The target was a DUF952 domain-containing protein, with this sequence: MATQPSSPKVPTYVYKIIPSSAAPPNPLPDALPVSQLDQSSGFIHLSTAKQVPGTLKLFFTQEIEVYIARIPYAKVQEQITWEDAKGDQGEIGMEGIFPHLYNDLKLGKDEIESVVLCKREGKDVHWEDVMAKLSWLQY

The starting binder was an antibody Fv, its heavy (H:) and light (L:) chains each numbered sequentially: VH: QVQLVQSGAEVKKPGASVKVSCKAFGYTFTKKDIHWVRQAPGQGLEWVGWIHPSKGYTRYAQKFQGRVTMTRDTSISTAYMELSRLRSDDTAVYYCARLIRSDYWRLDSWGQGTMVTVSS VL: DIQMTQSPSSVSASVGDRVTIACQASQYIDSYLNWYQQRPGKAPQLLIYAASTLVSGVPSRFSGSGSGTDFTLTINSLQPEDFATYYCQQHYIMLLTFGGGTKLEIK

This is the structural model for those sequences.
């Protein structure tokens, strides 16, 4: 171990993956409908750009399209805790450590910068390949 | 072993405030949320609210909004619940409990309770 | 708010009996239902979570079942230590609510 790695870089954006069954209205409301997972958790589950492809691979296996909402990290960072699924805090960039937004389940026009509809041509097209071509998906 | 140890019983007059403490042992205090639940004599359990100890984020049941404040001191692994403008119907045992969410969300460890009596 | 209704409010039974306790939610809560046991003068203790999963160390005579809106706690072959009050609690939303309790008394 001749050199120490640099500190993990904070993201510019965090992202919400939204199933097509819950398509966001246009224009965006003050708050989107809250998913059951977020309702039970008491916080909004978010992902970094590096985490979006893996999340789609694991949990959106049957979907051929999703919406992804982009949220400037600076807008929400004071309300984010970086945690694993058990609520154990960790460092940005560690495996299994996700941004959780503790803001009373509010996610809408004040938080979201833009929304993209992402499609794949069939379930056999890997989400990772689709996401690798999406230049909008920035860390 | 996980343990939550609460402050002792309190007797208060109507209009006063009370602050109950809950000290955590046997786990990393900042990693698990603390919920407060009360029980009036002979009655059932009533959720008051919760605190996320790391950032201090709180959420209260609507009934207590404006009268309850939940805080913590992470240096001594202690959560607090303060209830103001006390009324006789605030007489209850107040419990703190730890939330875990490894596969489902549940209150797995409870403090021993703090009796708060509000009387003229 | 999700209202949780327990029935009966009390039940008398003898050691060795089988007892069932019902809990109904005012709306669909999937299996986000926990059961707690409270002995007189003690704090509640978690007994069952996710409607049917026993906490480690809870005797196998306890079981939970149900999903959606209707749930039951069953105690087979009651023991003296089982005489307590039992509460259901939902976590379908982070605005937790408890049932009114069922007091299990020795006959």
């Amino acid at each position: 171990m001749a050199t120490q790695p640099s500190s993990p870089k904070v993201p510019t954006y965090v992202y919400k993956i939204i199933p097509s069954s819950a398509a966001p209205p246009n224009p965006l409301p003050d708050a989107l409908p809250v998913s059951q997972l977020d309702q039970s958790s008491g916080f909004i589950h978010l992902s970094t750009a590096k985490q979006v492809p893996g999340t789609l691979k694991l949990f959106f296996t049957q979907e051929i399209e999703v919406y992804i909402a982009r949220i400037p990290y600076a807008k929400v960072q004071e309300q984010i805790t970086w945690e694993d699924a058990k609520g154990d805090q960790g460092e940005i960039g560690m495996e299994g450590i996700f941004p959780h937004l503790y803001n009373d389940l509010k996610l809408g026009k004040d938080e979201i910068e833009s929304v993209v509809l992402c499609k794949r041509e069939g379930k056999d097209v890997h989400w990772e390949d689709v996401m690798a071509k999406l230049s909008w998906l920035q860390y | 072993q996980v343990q939550l140890v609460q402050s002792g019983a309190e007797v208060k007059k109507p209009g006063a405030s009370v602050k109950v403490s809950c000290k955590a042992f046997g786990y990393t205090f900042t990693k698990k949320d603390i919920h407060w639940v009360r029980q009036a004599p002979g009655q059932g359990l009533e959720w008051v609210g919760w605190i996320h100890p790391s950032k201090g984020y709180t959420r209260y049941a609507q009934k207590f909004q404006g009268r309850v404040t939940m805080t913590r001191d992470t240096s001594i692994s202690t959560a607090y619940m303060e209830l103001s403008r006390l009324r006789s119907d605030d007489t209850a045992v107040y419990y703190c409990a730890r939330l875990i969410r490894s596969d489902y969300w549940r209150l797995d460890s409870w403090g021993q309770g703090t009796m708060v009596t509000v009387s003229s | 708010d999700i209202q949780m209704t327990q029935s009966p409010s009390s039940v008398s039974a003898s050691v060795g009996d089988r007892v069932t306790i019902a809990c109904q939610a005012s709306q669909y809560i999937d299996s986000y239902l926990n059961w707690y046991q409270q002995r007189p003068g003690k704090a509640p203790q978690l007994l069952i979570y996710a409607a049917s999963t026993l906490v480690s160390g809870v005797p196998s005579r306890f079981s939970g079942s149900g999903s959606g809106t209707d749930f039951t706690l069953t105690i087979n072959s009651l023991q003296p230590e089982d005489f307590a009050t039992y509460y259901c609690q939902q976590h379908y939303i982070m605005l937790l609510t408890f049932g009114g309790g069922t007091k299990l008394e020795i006959k």

Every structure and binding outcome here came from computation, and none was measured.

## Round 1: H:Lys31

We began with H:Lys31 to Leu, in CDR-H1, where the lysine rested against the target's Asp88. With this substitution made, the starting design was predicted to be the better binder by far, so it remained our template, the design to beat. The variant could not be placed reliably on the target. Perhaps the acidic Asp88 needed a positive neighbour.

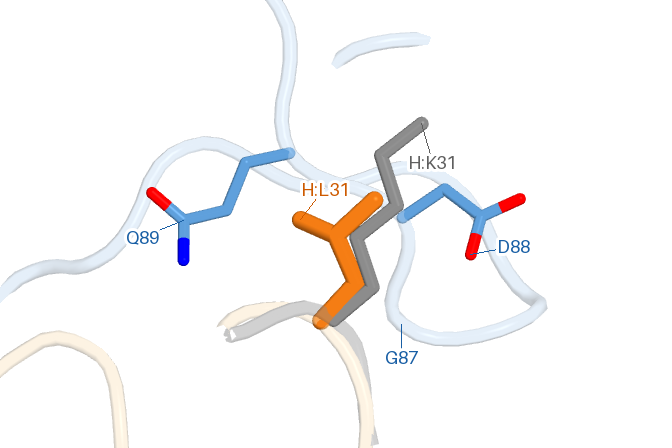
H:Lys31 to Leu, overlaid on the template's pose, with the old side chain gray, the new one orange, and target Gly87, Asp88 and Gln89 blue. Throughout, dashed lines are the polar contacts of just the one model drawn; a bond that most other predictions lack is treated as absent in the text.

## Round 2: H:Arg101

Next came H:Arg101 to Asp, in CDR-H3. The arginine lay against the target's Phe43 and Lys86, formed a salt bridge with Glu83 and hydrogen-bonded to Tyr102. Predicted binding afterwards was greatly reduced, and the template stood. No convincing pose emerged. A short acid probably could not span that site, and might repel Glu83.

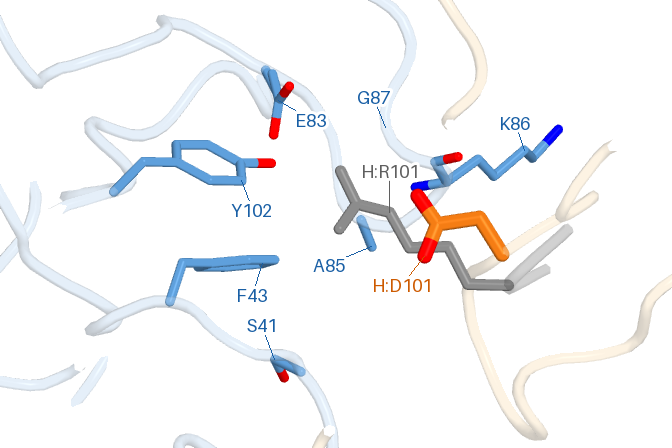
H:Arg101 to Asp, overlaid on the template's pose near target Phe43, Glu83, Lys86 and Tyr102.

## Round 3: H:Trp105

In the same loop, H:Trp105 to Asn replaced a large ring that leaned on the target's Ser41. For predicted binding, this was beneficial, and the variant became the template.

The asparagine hydrogen-bonded to the backbone of target Ser40. Nearby, H:Arg101 gained a bond to the target's Ser41 backbone, and L:Met94 settled against Ser40. A small polar residue seemed to suit these serines, enough to outweigh losing the salt bridges from H:Arg59 and H:Arg101 and the bond from H:Tyr57 to the target's Asp104 backbone.

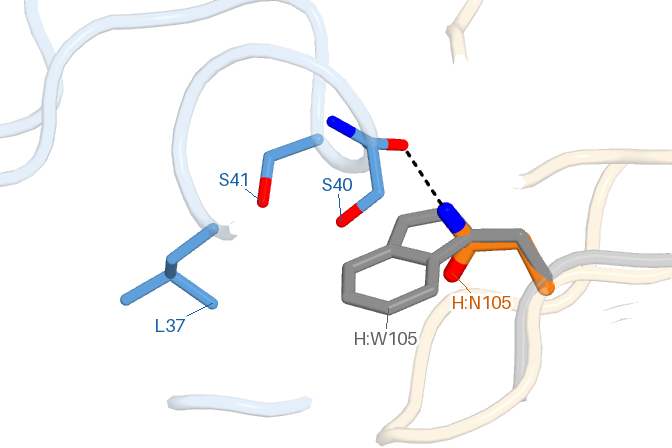
H:Trp105 to Asn, with target Leu37, Ser40 and Ser41.

## Round 4: H:Lys31

H:Lys31 to Leu returned on the new template, where the lysine still touched target Asp88. The substitution weakened modelled binding and was set aside. Leucine kept that contact, and H:Tyr57 and H:Arg59 regained bonds to target Asp104. Packing alone, it appeared, was no replacement for a positive charge beside an acid.

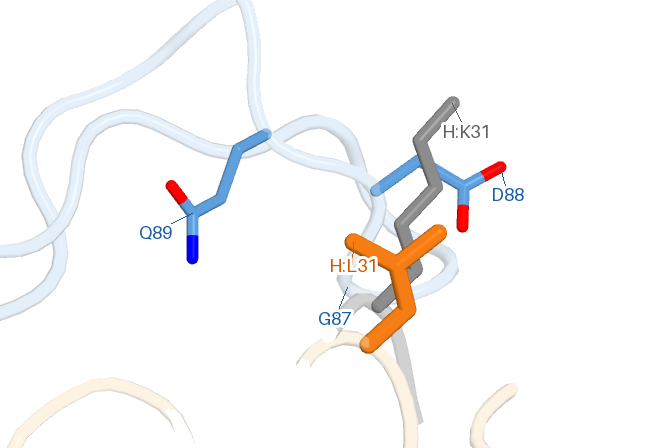
H:Lys31 to Leu, with target Gly87, Asp88 and Gln89.

## Round 5: H:Ser54

In CDR-H2, H:Ser54 to His replaced a hydroxyl bonded to the target's Gln89. The variant roughly kept its predicted affinity, and the template stayed. Histidine lay against target Thr81 and Gln89, while H:His52 lost its bond to target Glu83 and H:Tyr57 gained contacts. The gains and losses plausibly cancelled.

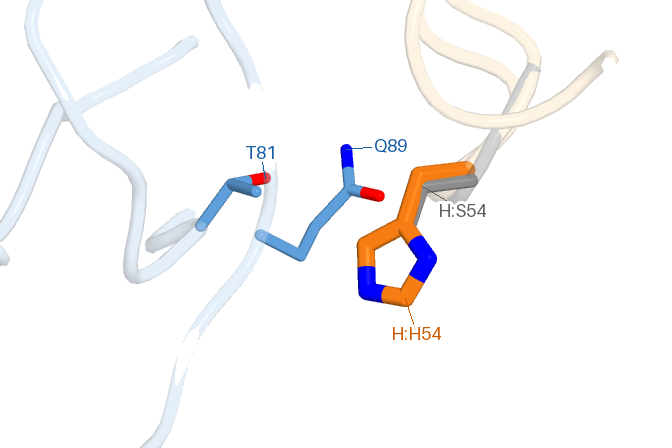
H:Ser54 to His, with target Thr81 and Gln89.

## Round 6: H:Lys55

Next door, H:Lys55 to Asn changed a residue that hydrogen-bonded to the backbone of target Ile80. With this substitution, the template was outperformed in the prediction, and the variant took its place.

The asparagine bonded to target Thr81 instead. H:His52, H:Ser54 and H:Tyr57 gained hydrogen bonds to the target's Tyr102, Gln89 and Asp104 respectively, although H:Lys32 lost its salt bridge to Asp88. The shorter side chain may have let the whole loop sit more snugly.

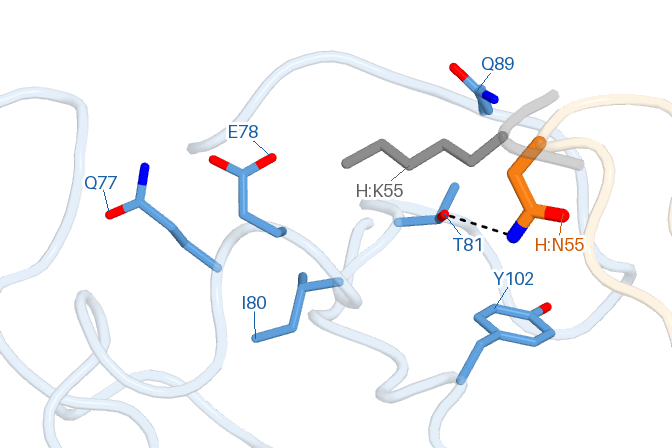
H:Lys55 to Asn, with target Ile80, Thr81, Gln89 and Tyr102.

## Round 7: H:Trp50

H:Trp50 to Gln removed a CDR-H2 ring that covered the target's Gly42. Computed binding afterwards fell sharply, so tryptophan stayed. Glutamine found no lasting contact, and H:Ser54 and H:Tyr57 lost hydrogen bonds. Glycine leaves its backbone exposed, and a broad, flat ring probably fitted that surface.

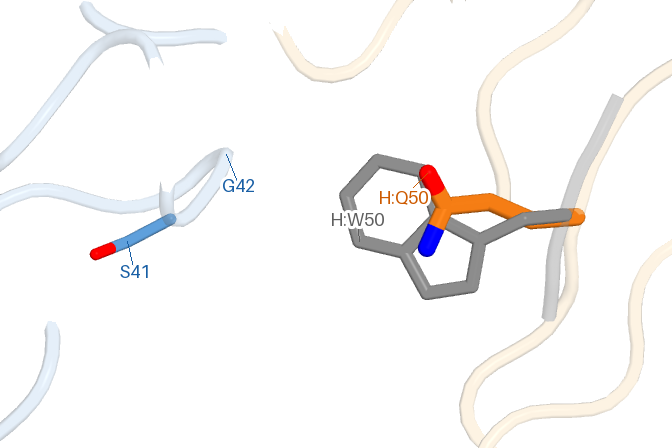
H:Trp50 to Gln, with target Ser41 and Gly42.

## Round 8: L:Tyr32

Over in CDR-L1, L:Tyr32 to Arg changed a residue that only grazed target Gln36 and Ser40. For predicted binding, this was about neutral, and it was not adopted. Arginine merely brushed Ser40, suggesting a peripheral position.

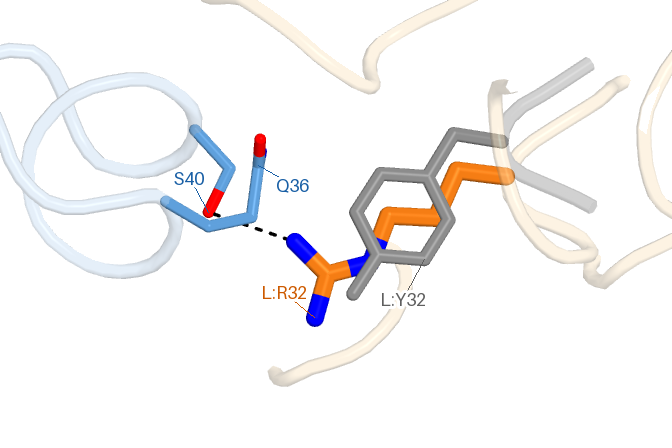
L:Tyr32 to Arg, with target Gln36 and Ser40.

## Round 9: H:Arg101

H:Arg101 to Leu brought us back to the arginine lying against target Phe43 and Lys86. The substitution severely weakened predicted binding and was dropped. There was no dependable pose to inspect, but a hydrophobic side chain of this size was apparently not enough.

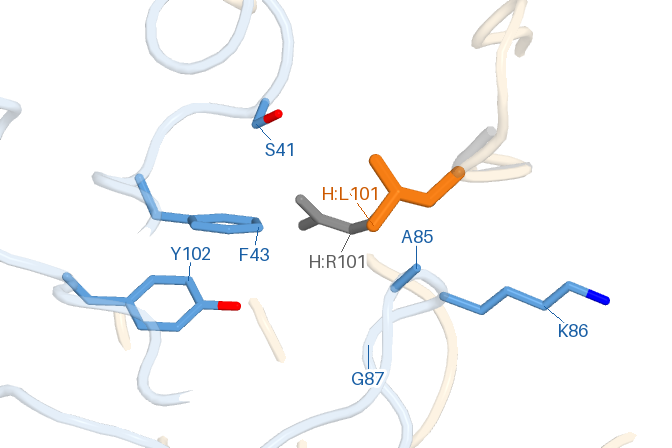
H:Arg101 to Leu, overlaid on the template's pose near target Phe43, Lys86 and Tyr102.

## Round 10: H:Asp33

H:Asp33 to Asn neutralized a CDR-H1 residue with no persistent target contact. The variant held about the same computed affinity, leaving the template in place. Asparagine likewise made no stable contact. Extra packing by H:Trp50 and L:Tyr32 may have offset a looser hold of H:Ser54 on target Gln89.

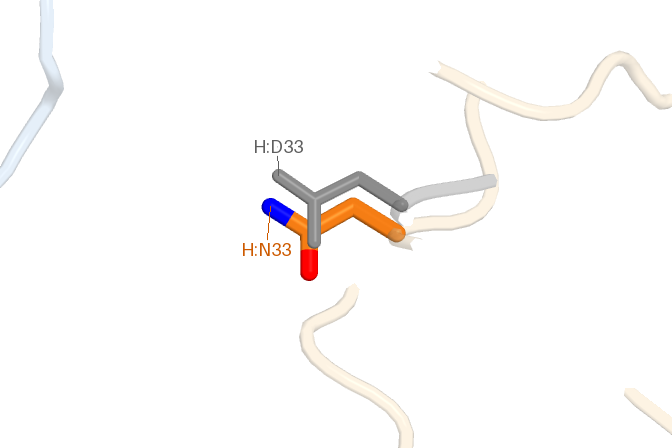
H:Asp33 to Asn, with no target residue near enough to draw.

## Round 11: H:Arg101

H:Arg101 to Val put a short, branched residue where arginine met target Phe43 and Lys86. Against this variant, the template was expected to bind far better, and it was retained. The complex had no reliable arrangement. Like leucine, valine lacked both reach and charge, and either could have mattered.

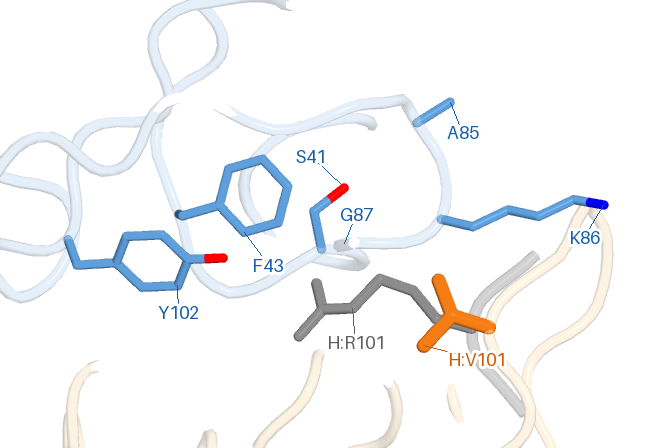
H:Arg101 to Val, overlaid on the template's pose near target Phe43, Lys86 and Tyr102.

## Round 12: L:Tyr92

In CDR-L3 came L:Tyr92 to Leu. The tyrosine pressed against target Gln36 and hydrogen-bonded to it through both side chain and backbone. Predicted binding afterwards was much reduced, so tyrosine stayed. Leucine still touched Gln36 but no longer bonded to it, its backbone engaging target Ser40 instead. The Gln36 bonds were probably the more valuable ones.

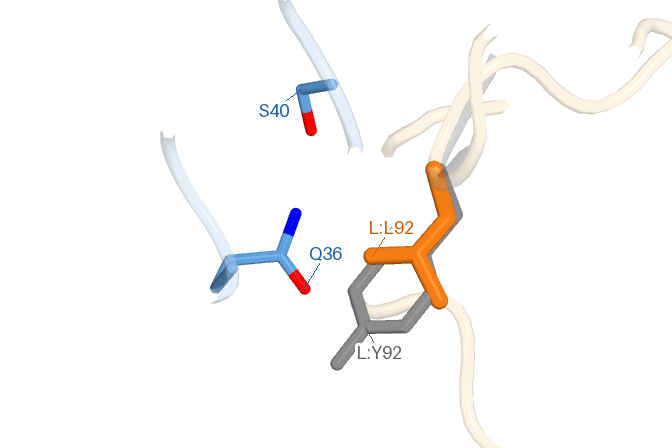
L:Tyr92 to Leu, with target Gln36 and Ser40.

## Round 13: H:Arg101

H:Arg101 to Ala trimmed the side chain beside target Phe43 and Lys86 to a methyl group. For modelled binding, this was highly detrimental, and the template stood. No trustworthy pose was found. Since alanine is unlikely to clash, the losses here seemed to reflect the missing arginine itself.

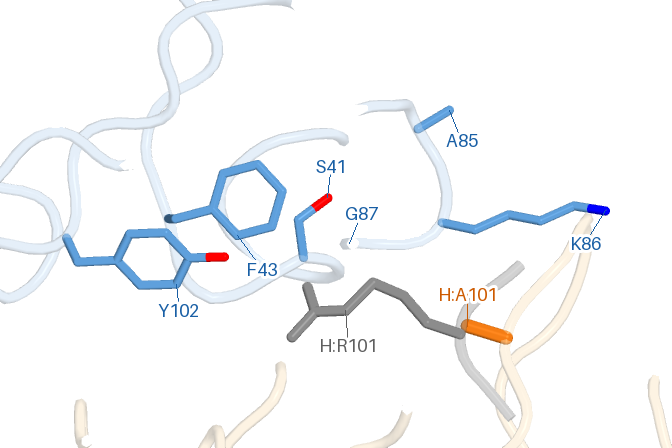
H:Arg101 to Ala, overlaid on the template's pose near target Phe43, Lys86 and Tyr102.

## Round 14: L:Ile93

L:Ile93 to Thr altered a CDR-L3 residue resting on target Gln39. The substitution weakened predicted binding and was not kept. Threonine still met Gln39, but neighbouring L:Met94 lost its packing against target Ser40. The larger, nonpolar isoleucine may have supported that stretch of loop better.

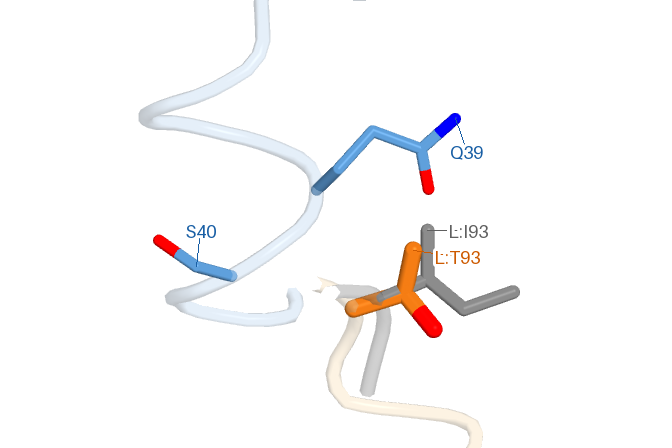
L:Ile93 to Thr, with target Gln39 and Ser40.

## Round 15: H:Arg59

H:Arg59 to Val changed a CDR-H2 residue that just skimmed target Asp104 and Leu105. The variant lost predicted affinity, so arginine remained. Valine made no sustained contact, and H:Ser54 and H:Tyr57 lost hydrogen bonds to target Gln89 and Asp104. Despite its light touch, arginine may have steadied the loop or attracted the nearby acid.

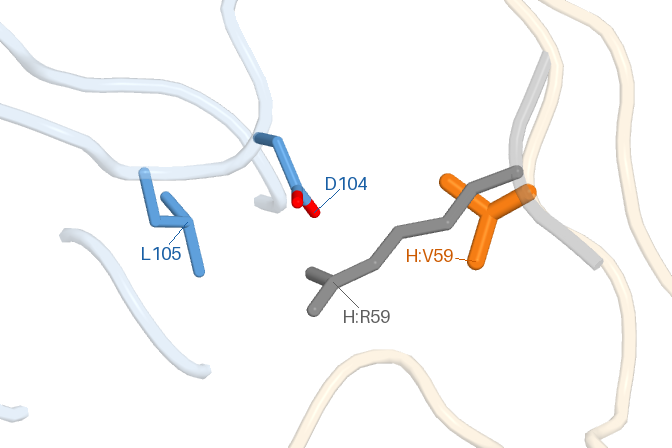
H:Arg59 to Val, with target Asp104 and Leu105.

## Round 16: H:Trp50

H:Trp50 to Asn exchanged the ring over target Gly42 for a small amide. With this substitution made, the template remained by far the better predicted binder. Asparagine had no consistent contact, and H:Ser54, H:Tyr57 and L:Met94 lost interactions, although the L:His91 backbone gained a bond to target Ser40. As with glutamine, the missing bulk seemed to loosen the surrounding interface.

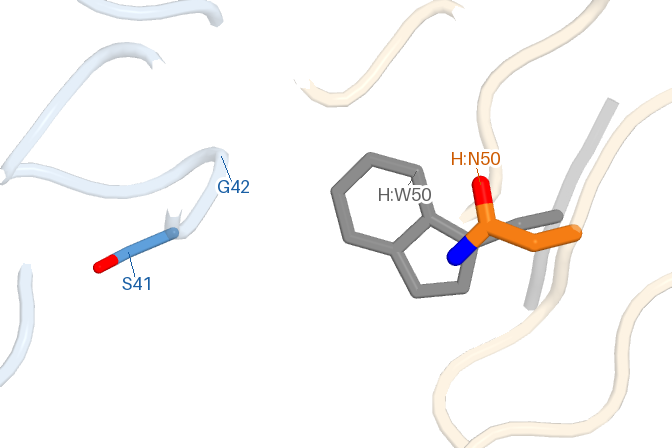
H:Trp50 to Asn, with target Ser41 and Gly42.

## The resulting design

The best design carried H:Trp105 to Asn and H:Lys55 to Asn, and was predicted to bind far better than the start, with a confidently modelled interface.

Its sequence was: VH: QVQLVQSGAEVKKPGASVKVSCKAFGYTFTKKDIHWVRQAPGQGLEWVGWIHPSNGYTRYAQKFQGRVTMTRDTSISTAYMELSRLRSDDTAVYYCARLIRSDYNRLDSWGQGTMVTVSS VL: DIQMTQSPSSVSASVGDRVTIACQASQYIDSYLNWYQQRPGKAPQLLIYAASTLVSGVPSRFSGSGSGTDFTLTINSLQPEDFATYYCQQHYIMLLTFGGGTKLEIK

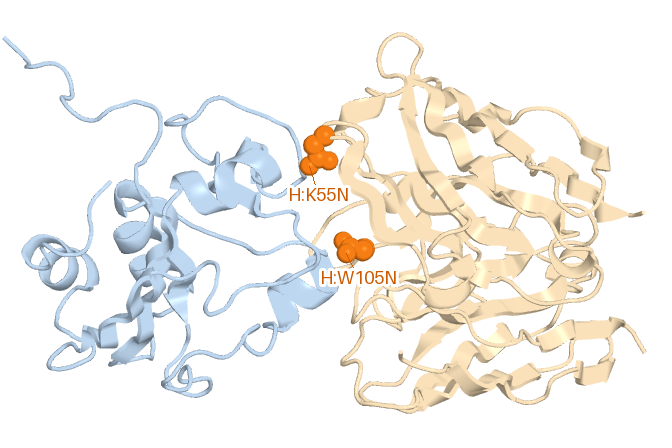
The whole final complex, with the target pale blue, the binder pale orange and the side chains changed from the start as orange spheres.

So what did this target want? The predictions favored a long, positive arginine at H:101 against target Phe43 and Lys86, a broad tryptophan at H:50 over Gly42, and a hydrogen-bonding tyrosine at L:92 beside Gln36. Every replacement tried at those positions was very costly. They also favored compact, polar asparagines at H:105 and H:55, bonding to the target's Ser40 backbone and Thr81.

Less strongly, they preferred positive residues at H:31 and H:59, near target Asp88 and Asp104, and nonpolar isoleucine at L:93. H:His52, H:Tyr57 and L:Met94 contributed contacts but were never varied, while H:33, H:54 and L:32 tolerated the substitutions tried. The things to avoid, by these predictions, were aliphatic residues in place of the charged or hydrogen-bonding ones at H:31, H:59, H:101 and L:92, an acid at H:101, and small amides at H:50.